# Notebook: a nanobody against a bacterial DUF5615 domain-containing protein

The target was a DUF5615 domain-containing protein from Bacteria; the name marks a family first catalogued as a domain of unknown function. The chain modelled may be only one domain of it.

Target sequence: MRILTNENIPTAAVEALRSAGHDVVAVGAVARGSSDKMVLQLAVQENRLLLTFDKDFGELAFGDLHATAGVILLRISARSPSAVADMVVRAIARRDDWGGHFSVIDDTQTRMTALPKRG

The binder was a nanobody, a single antibody domain that reaches its target mostly through three loops, CDR1, CDR2 and CDR3. Residues are numbered sequentially along the chain, not by an antibody scheme.

Starting design: QVQLQESGGGLVQAGGSLRLSCAASGNIFRLVFSGWYRQAPGKERELVAGIVSRGFTDYADSVKGRFTISRDNAKNTVYLQMNSLKPEDTAVYYCAVLASLRTSSRRLEPYWGQGTQVTVSS

Computed backbone of the complex, before any changes:
């Protein structure tokens, strides 16, 4: 998968995703404090799945920005970087249909909602 | 490797203007984001302005209306026009880019400049 992570995704999770074969760009590596709109615009421009803990991306993803590669919101209870890394790698590997969806991953399930398509 | 060279910093009186330049050189395949960051003594580095390759720009609230980011794709150069400068704009300014090289991996990686000092006197 081609993935973009925002600044609150642990480095250990980014490295684990890369070790699992994903092409990952970490926004924290280039721009701490970038606006949520800039982060989503970069993900859309680069056709990357956005991975985040930040629920505010839900409103943006369903708004004027066409997040066609998809958005994953993590709502997991894991607290350590290594626990987050393990959970994320396993969760992403379970499916290949993340594109075009706003997906919420919590400790028990994944909920997926199709994003609007705008012409 | 990508090398970033910032220029245009210096000492200026409040109300004045400066134009920063950041020239990116190296075996660049794609440059997808350019940003200007600043760090004042004792403070964390903050994004001042960013531009993605498709043209979307964003600015810190403290500089909106005074600073303008732009780029020259032919020269792989990003600019920061800083007008109506205030003493609180005093900082080391860094450019950063997200770019890939003309190598087999073509992975997007961050590259940072070494910084240029901007000092605004009252």
């Amino acid at each position: 998968m081609r993935i973009l992570t925002n600044e609150n995704i642990p480095t250990a999770a980014v490295e684990a995703l890369r070790s699992a074969g994903h092409d990952v760009v970490a926004v924290g590596a280039v721009a701490r404090g970038s606006s949520d709109k800039m982060v989503l615009q970069l993900a859309v421009q680069e056709n990357r799945l956005l991975l985040t803990f930040d629920k505010d991306f839900g409103e943006l993803a369903f708004g004027d920005l066409h997040a066609t590669a998809g958005v994953i919101l993590l709502r997991i209870s894991a607290r350590s970087p290594s626990a987050v890394a393990d959970m994320v790698v396993r969760a992403i590997a379970r499916r290949d249909d993340w594109g075009g969806h706003f997906s919420v991953i919590d400790d028990t399930q994944t909920r997926m909602t199709a994003l609007p398509k705008r012409g | 490797q990508v090398q970033l060279q910032e220029s245009g910093g210096g000492l200026v009186q409040a109300g004045g203007s400066l134009r920063l330049s950041c020239a990116a050189s190296g075996n660049i395949f794609r440059l997808v984001f350019s940003g200007w960051y600043r760090q004042a003594p004792g403070k964390e580095r903050e994004l001042v302005a960013g531009i993605v390759s498709r043209g979307f720009t964003d600015y810190a609230d403290s500089v909106k209306g005074r600073f303008t980011i732009s780029r020259d794709n032919a020269k792989n150069t990003v600019y920061l026009q800083m007008n109506s400068l205030k003493p609180e704009d005093t900082a080391v300014y860094y450019c950063a880019v997200l770019a890939s090289l003309r190598t087999s991996s073509r992975r997007l990686e961050p590259y940072w400049g070494q910084g240029t000092q901007v000092t605004v006197s009252s």

Every structure and every binding outcome below was computed, not measured.

In the starting model, the nanobody sat over two target helices, with a strand and some loops at the edges. CDR1 and CDR2 covered the helix holding the target's K37, M38, Q41, L42, Q45 and E46. There the binder's F56 lay on K37, M38 and Q41, V52 on L42 and Q45, and F33 on A31 and M38, while R30 paired with E46. CDR3 covered the other side, with L98 and L108 on the strand residue V25 and P110 on A29 and V30. From the framework, Y37 and W112 hydrogen-bonded to the target's backbone. Each change below was made to the best design so far, called the reference.

## Step 1: L108V

The first change was in CDR3, where the binder's L108 rested against the target's V25. Valine is also greasy but a little smaller.

Under L108V, predicted binding to the target was unaffected, and the starting design stayed the reference. V108 still touched V25. Nearby, the binder's V52 picked up M38 while L98 let go of V25. The likely reason for so little effect is that one small greasy side chain had replaced another.

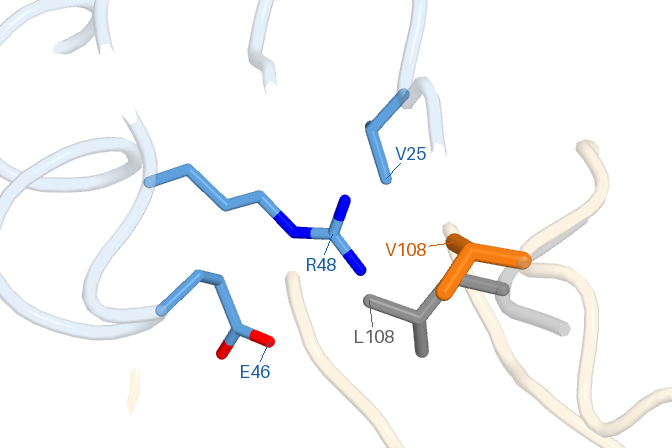
Close-up of L108V, with the old side chain in gray, the new one in orange and the target's V25, E46 and R48 in blue. These views use one predicted model apiece and draw its polar contacts as dashes; a bond that most other predictions lack is treated as absent in the text.

## Step 2: L108R

The same position was changed again, this time from leucine to a long, positively charged arginine. In the reference, L108 still had V25 as its only partner.

Benchmarked against the reference, the L108R variant was predicted to rank equally for binding, so the reference did not change. R108 kept its contact with V25 and formed a salt bridge with the target's E46, but it also came close to R2 and R48, which carry the same charge. Attraction and repulsion may roughly have cancelled.

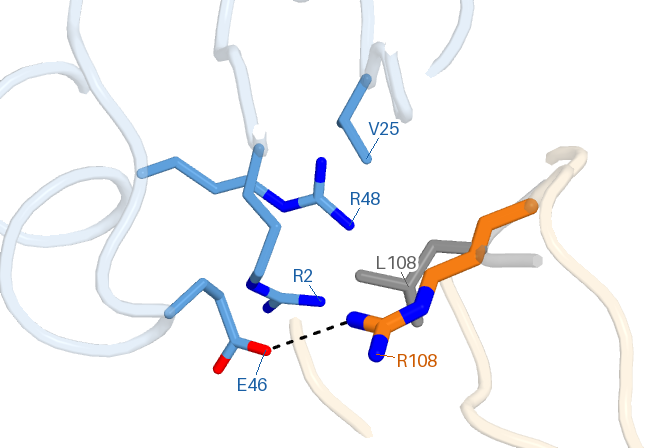
Close-up of L108R beside the target's R2, V25, E46 and R48.

## Step 3: F33Y

This change was in CDR1. The binder's F33 lay against the target's A31 and M38, where the loop after the first helix meets the start of the second. Tyrosine keeps the aromatic ring and adds a hydroxyl group.

With F33Y, the binder was predicted to bind the target much more strongly, and the variant became the new reference. Y33 held A31 and M38 and added V30, while V52 gained M38. The slightly larger, more polar ring probably filled this spot better. No hydrogen bond from the new hydroxyl appeared in the model, so the contacts only partly explain so large an effect.

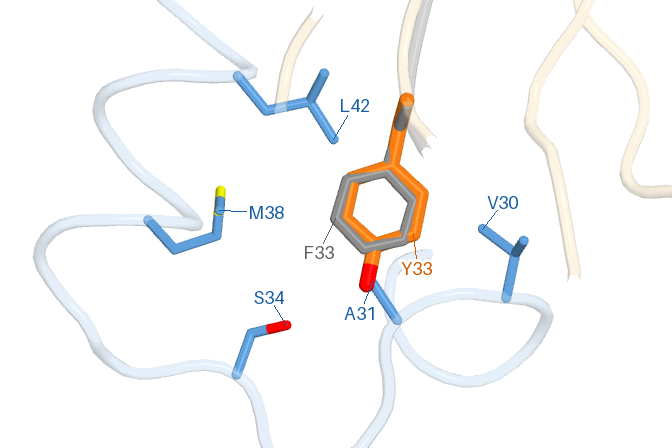
Close-up of F33Y beside the target's V30, A31, S34, M38 and L42.

## Step 4: L108F

With Y33 in place, position 108 came up once more. L108 now touched both V25 and E46 on the target. Phenylalanine would put a bulky, flat ring there.

Log entry, variant L108F: binder predicted to be much looser than the reference. The change was dropped. F108 kept V25 but lost E46. Elsewhere, Y33 lost A31 and W112 lost its hydrogen bond to the backbone of A29, though V32 gained L42. A stiff ring probably fits poorly here. Arginine, also large, had been tolerated at this position, but its chain is flexible.

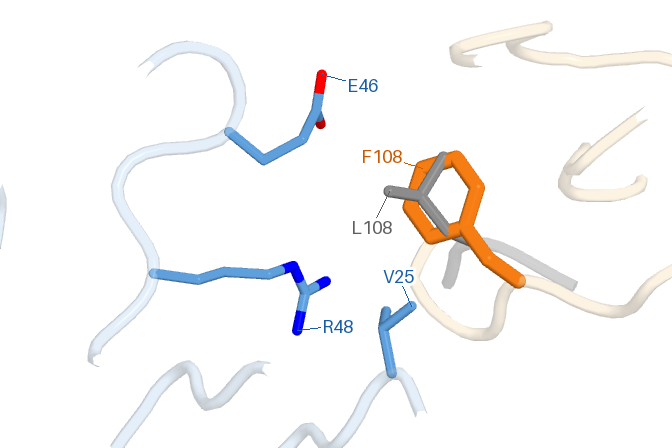
Close-up of L108F beside the target's V25, E46 and R48.

## Step 5: R54G

Next came CDR2, where the binder's R54 met the target's Q45 in two ways: a hydrogen bond from its own backbone, and contact through its side chain. Glycine removes the side chain altogether.

The predicted binding outcome for R54G, with the reference as the point of comparison, was a wash, and the reference stood. G54 kept the backbone hydrogen bond to Q45, while the neighbouring V52 lost its touch on that residue. The arginine side chain seems to have added little beyond what the backbone already supplied.

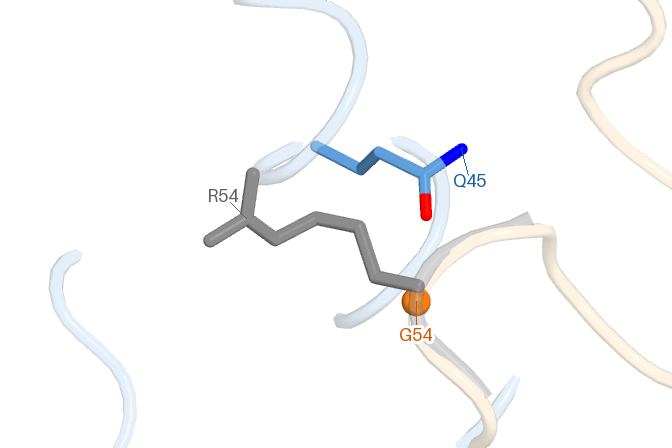
Close-up of R54G beside the target's Q45.

## Step 6: D58H

At the far end of CDR2, the binder's D58 hydrogen-bonded to S35 on the target, both to its backbone and in a second bond to the residue, and it also touched M38. Histidine is larger and has a ring in place of the acid group.

Scoring of D58H against the target placed it far below the reference by prediction, and D58 was kept. H58 still lay against S35 and M38, but both hydrogen bonds were gone. Y33 also lost A31, V52 lost M38 and L98 lost V30, while L47 gained G33 and R107 gained R18. Losing the polar link to S35, along with the added bulk, is a likely cause.

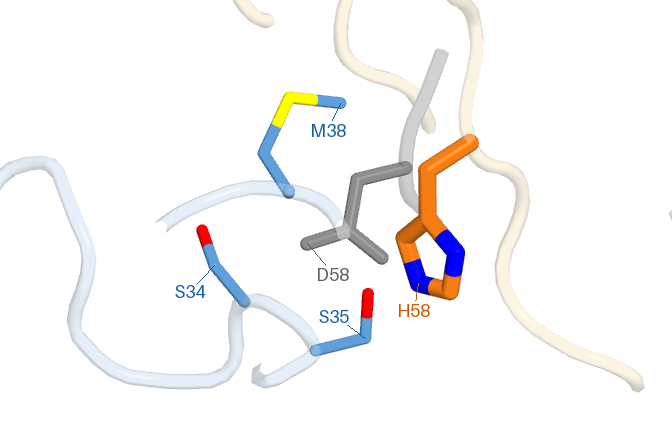
Close-up of D58H beside the target's S34, S35 and M38.

## Step 7: R30Q

In CDR1, the binder's R30 formed a salt bridge with the target's E46. Glutamine is polar but uncharged, so it cannot make one.

Under R30Q, predicted binding to the target was unaffected, and the reference stayed as it was. Q30 had only a faint contact with E46. The salt bridge therefore looked close to dispensable in the model, perhaps because charged groups at a surface give up favourable contact with water when they pair.

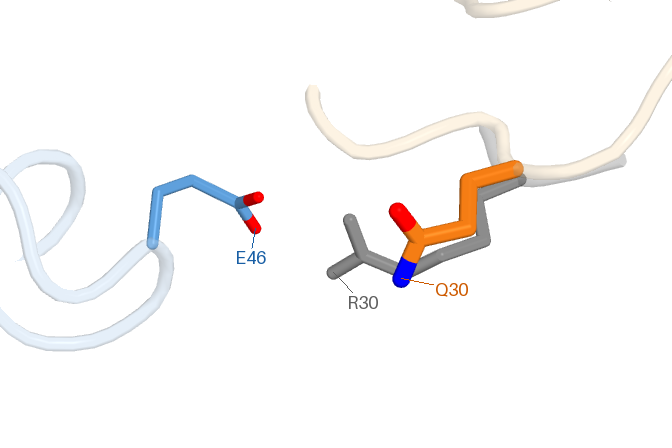
Close-up of R30Q beside the target's E46.

## Step 8: F56Y

The binder's F56, in CDR2, spread over K37, M38 and Q41 on the target's second helix. Tyrosine adds a hydroxyl to the same ring, the same swap as at position 33.

Benchmarked against the reference, the F56Y variant was predicted to rank equally for binding, so F56 stayed. Y56 touched the same target residues, K37, M38 and Q41. Since the ring itself was retained, the contact with the helix probably changed little.

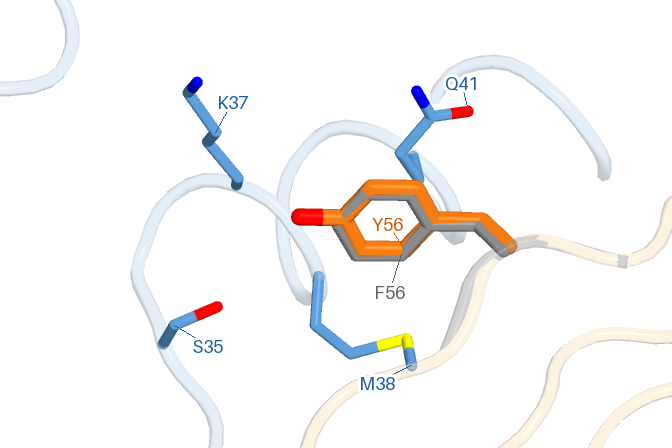
Close-up of F56Y beside the target's S35, K37, M38 and Q41.

## Step 9: V52L

Also in CDR2, the binder's V52 sat on M38, L42 and Q45, along the middle of the same helix. Leucine is greasy too, but reaches further.

With V52L, the binder was predicted to bind the target more strongly, and the variant became the new reference. L52 kept M38 and L42, and exchanged Q45 for Q41. The neighbouring S53 lost its backbone hydrogen bond to Q45. The longer side chain probably covered the greasy part of the helix better, enough to outweigh that loss.

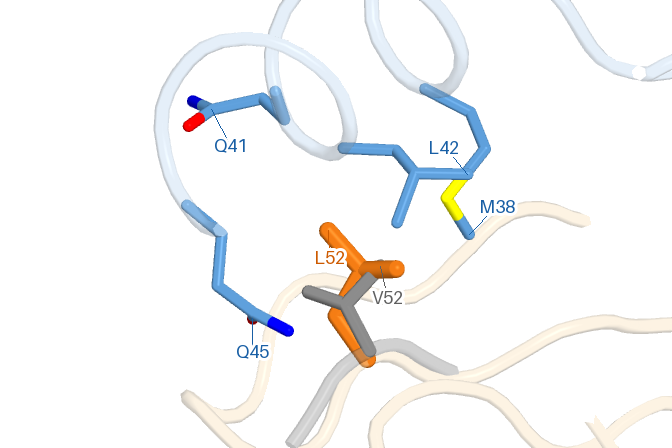
Close-up of V52L beside the target's M38, Q41, L42 and Q45.

## Step 10: L108E

Position 108 returned, now with a negative charge. In the reference, which carried Y33 and L52, L108 touched V25 and E46.

Log entry, variant L108E: binder predicted to be on par with the reference, which was left unchanged. E108 formed salt bridges with the target's R2 and R48, but it lost V25 and sat near E46, which has the same charge. S53 regained its backbone hydrogen bond to Q45. As with arginine at this position, favourable and unfavourable charges may have balanced out.

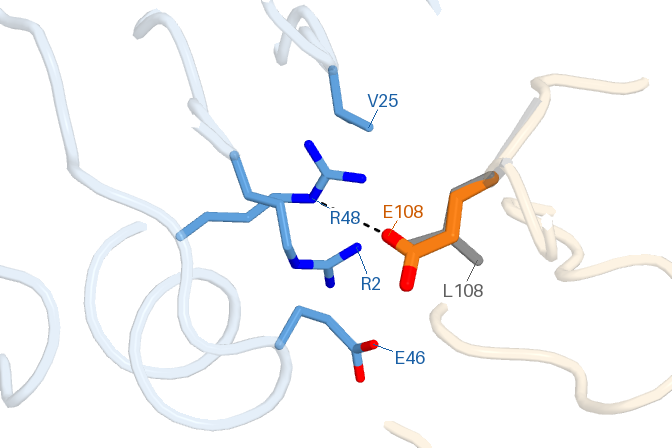
Close-up of L108E beside the target's R2, V25, E46 and R48.

## Step 11: A96V

This change was at the start of CDR3, where the binder's A96 had only slight contact with the target's V30. Valine is larger and still greasy.

The predicted binding outcome for A96V, with the reference as the point of comparison, was a gain, and the change was carried forward. V96 now pressed against V30. Nearby, Y37 gained contact with R32 but lost its hydrogen bond to the backbone of V30. A likely reason is that the extra bulk filled space beside a greasy target residue.

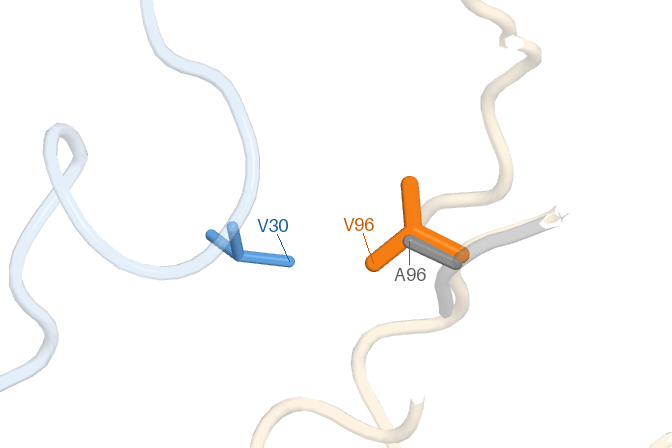
Close-up of A96V beside the target's V30.

## Step 12: Y33F

Here position 33 was returned to its original phenylalanine, with L52 and V96 now present. In the reference, Y33 touched V30, A31 and M38.

Scoring of Y33F against the target placed it far below the reference by prediction, so Y33 was kept. F33 held A31 and M38 but lost V30. V96 also lost V30, and L98 lost V25 and L42, while L47 gained S34. This mirrors step 3: the hydroxyl appears to matter in both backgrounds, although its exact role cannot be read from the contacts.

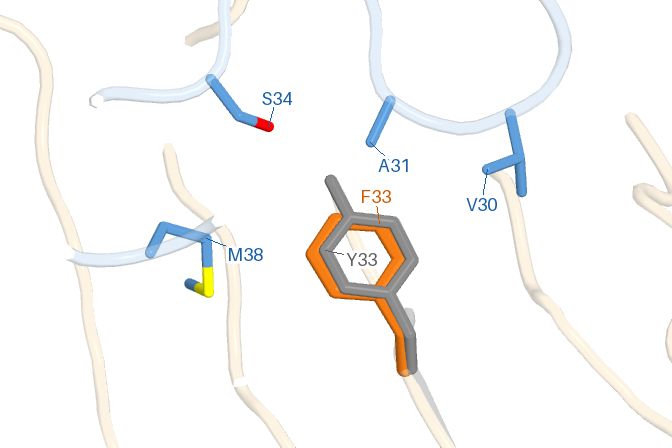
Close-up of Y33F beside the target's V30, A31, S34 and M38.

## Step 13: L98F

In CDR3, the binder's L98 reached V25, V30 and L42, bridging the strand and both helices of the target. Phenylalanine is bulkier and flatter.

Under L98F, predicted binding to the target was much worse, and L98 was retained. F98 kept V25 and V30 but lost L42. Around it, Y33 and V96 both lost V30, and Y37 lost A31. The larger ring probably did not fit this crowded spot and disturbed its neighbours.

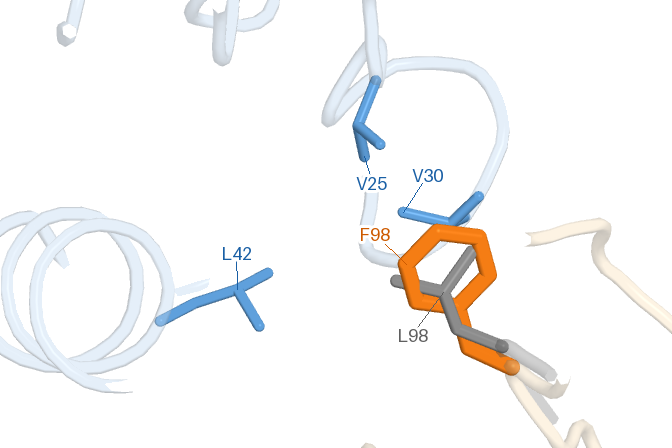
Close-up of L98F beside the target's V25, V30 and L42.

## Step 14: D58N

Position 58 was tried again. D58 had its two hydrogen bonds to S35, one of them to the backbone, as well as contact with M38. Asparagine is close to aspartate in size and shape but has no charge.

Benchmarked against the reference, the D58N variant was predicted to rank equally for binding, and D58 stayed. N58 kept M38 and the hydrogen bond to the backbone of S35, losing only the other one. Set beside D58H, this suggests that a compact polar group matters here more than the negative charge.

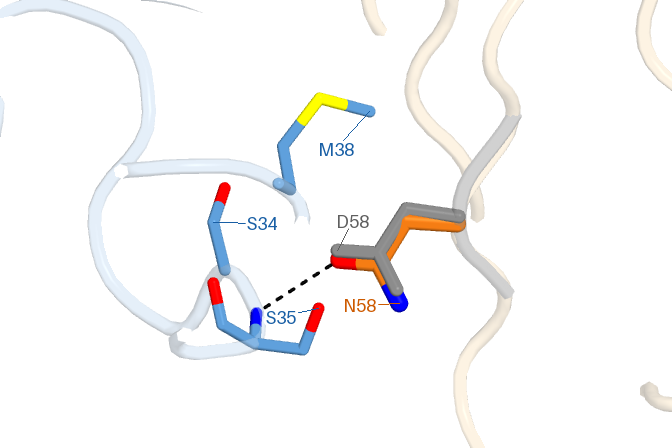
Close-up of D58N beside the target's S34, S35 and M38.

## Step 15: R54H

Position 54 also came back. R54 still met Q45 through a backbone hydrogen bond and side-chain contact. Histidine is shorter, with a polar ring.

With R54H, the binder was predicted to bind the target just as strongly, and the reference did not change. H54 kept both contacts and added a side-chain hydrogen bond to Q45. That extra bond brought no predicted benefit, in line with the glycine result: the side chain at this position seems to matter little.

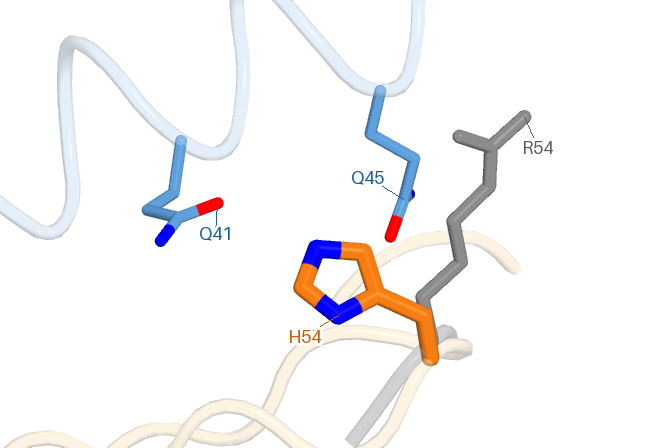
Close-up of R54H beside the target's Q41 and Q45.

## The final design

The best design carried F33Y, V52L and A96V, and was predicted to bind far better than the starting one. Its interface was modelled with confidence.

Final design: QVQLQESGGGLVQAGGSLRLSCAASGNIFRLVYSGWYRQAPGKERELVAGILSRGFTDYADSVKGRFTISRDNAKNTVYLQMNSLKPEDTAVYYCVVLASLRTSSRRLEPYWGQGTQVTVSS

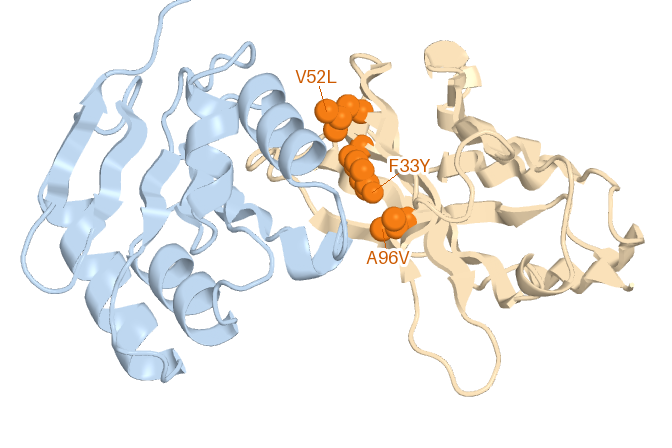
The whole final complex, with the target in pale blue, the binder in pale orange and the side chains that differ from the start as orange spheres.

## What this target wants from a binder

The predictions favor a binder that covers the greasy patch formed by the target's V25, V30, A31, M38 and L42, and holds S35 at its edge with a polar group.

Position 33 carries the most weight among the accepted changes. It wants tyrosine; phenylalanine was predicted to be far worse in both comparisons. That preference does not extend to every ring, since tyrosine and phenylalanine were level at position 56.

Positions 52, 96 and 98 want greasy side chains of the right size. Leucine was favored over valine at 52, and valine over alanine at 96. At 98, leucine suits the space between V25, V30 and L42, and phenylalanine is best avoided.

Position 58 wants a small polar side chain that can hydrogen-bond to the backbone of S35. Aspartate and asparagine were level, while histidine was much worse.

Position 108 is forgiving, but only up to a point. Valine, arginine and glutamate all matched leucine, and only phenylalanine did badly. Charge is unlikely to help much there, because the target has both positive and negative residues close by.

Positions 30 and 54 leave room for change: losing the salt bridge to E46 or trimming the side chain beside Q45 cost nothing in the predictions. Other contacts, such as those of Y37, P110 and W112, were never tested directly, so their importance remains open.

The broader lesson is that filling a greasy gap with a slightly larger side chain helped here, while forcing in a bulky ring, or adding a charge or hydrogen bond at the rim, did not.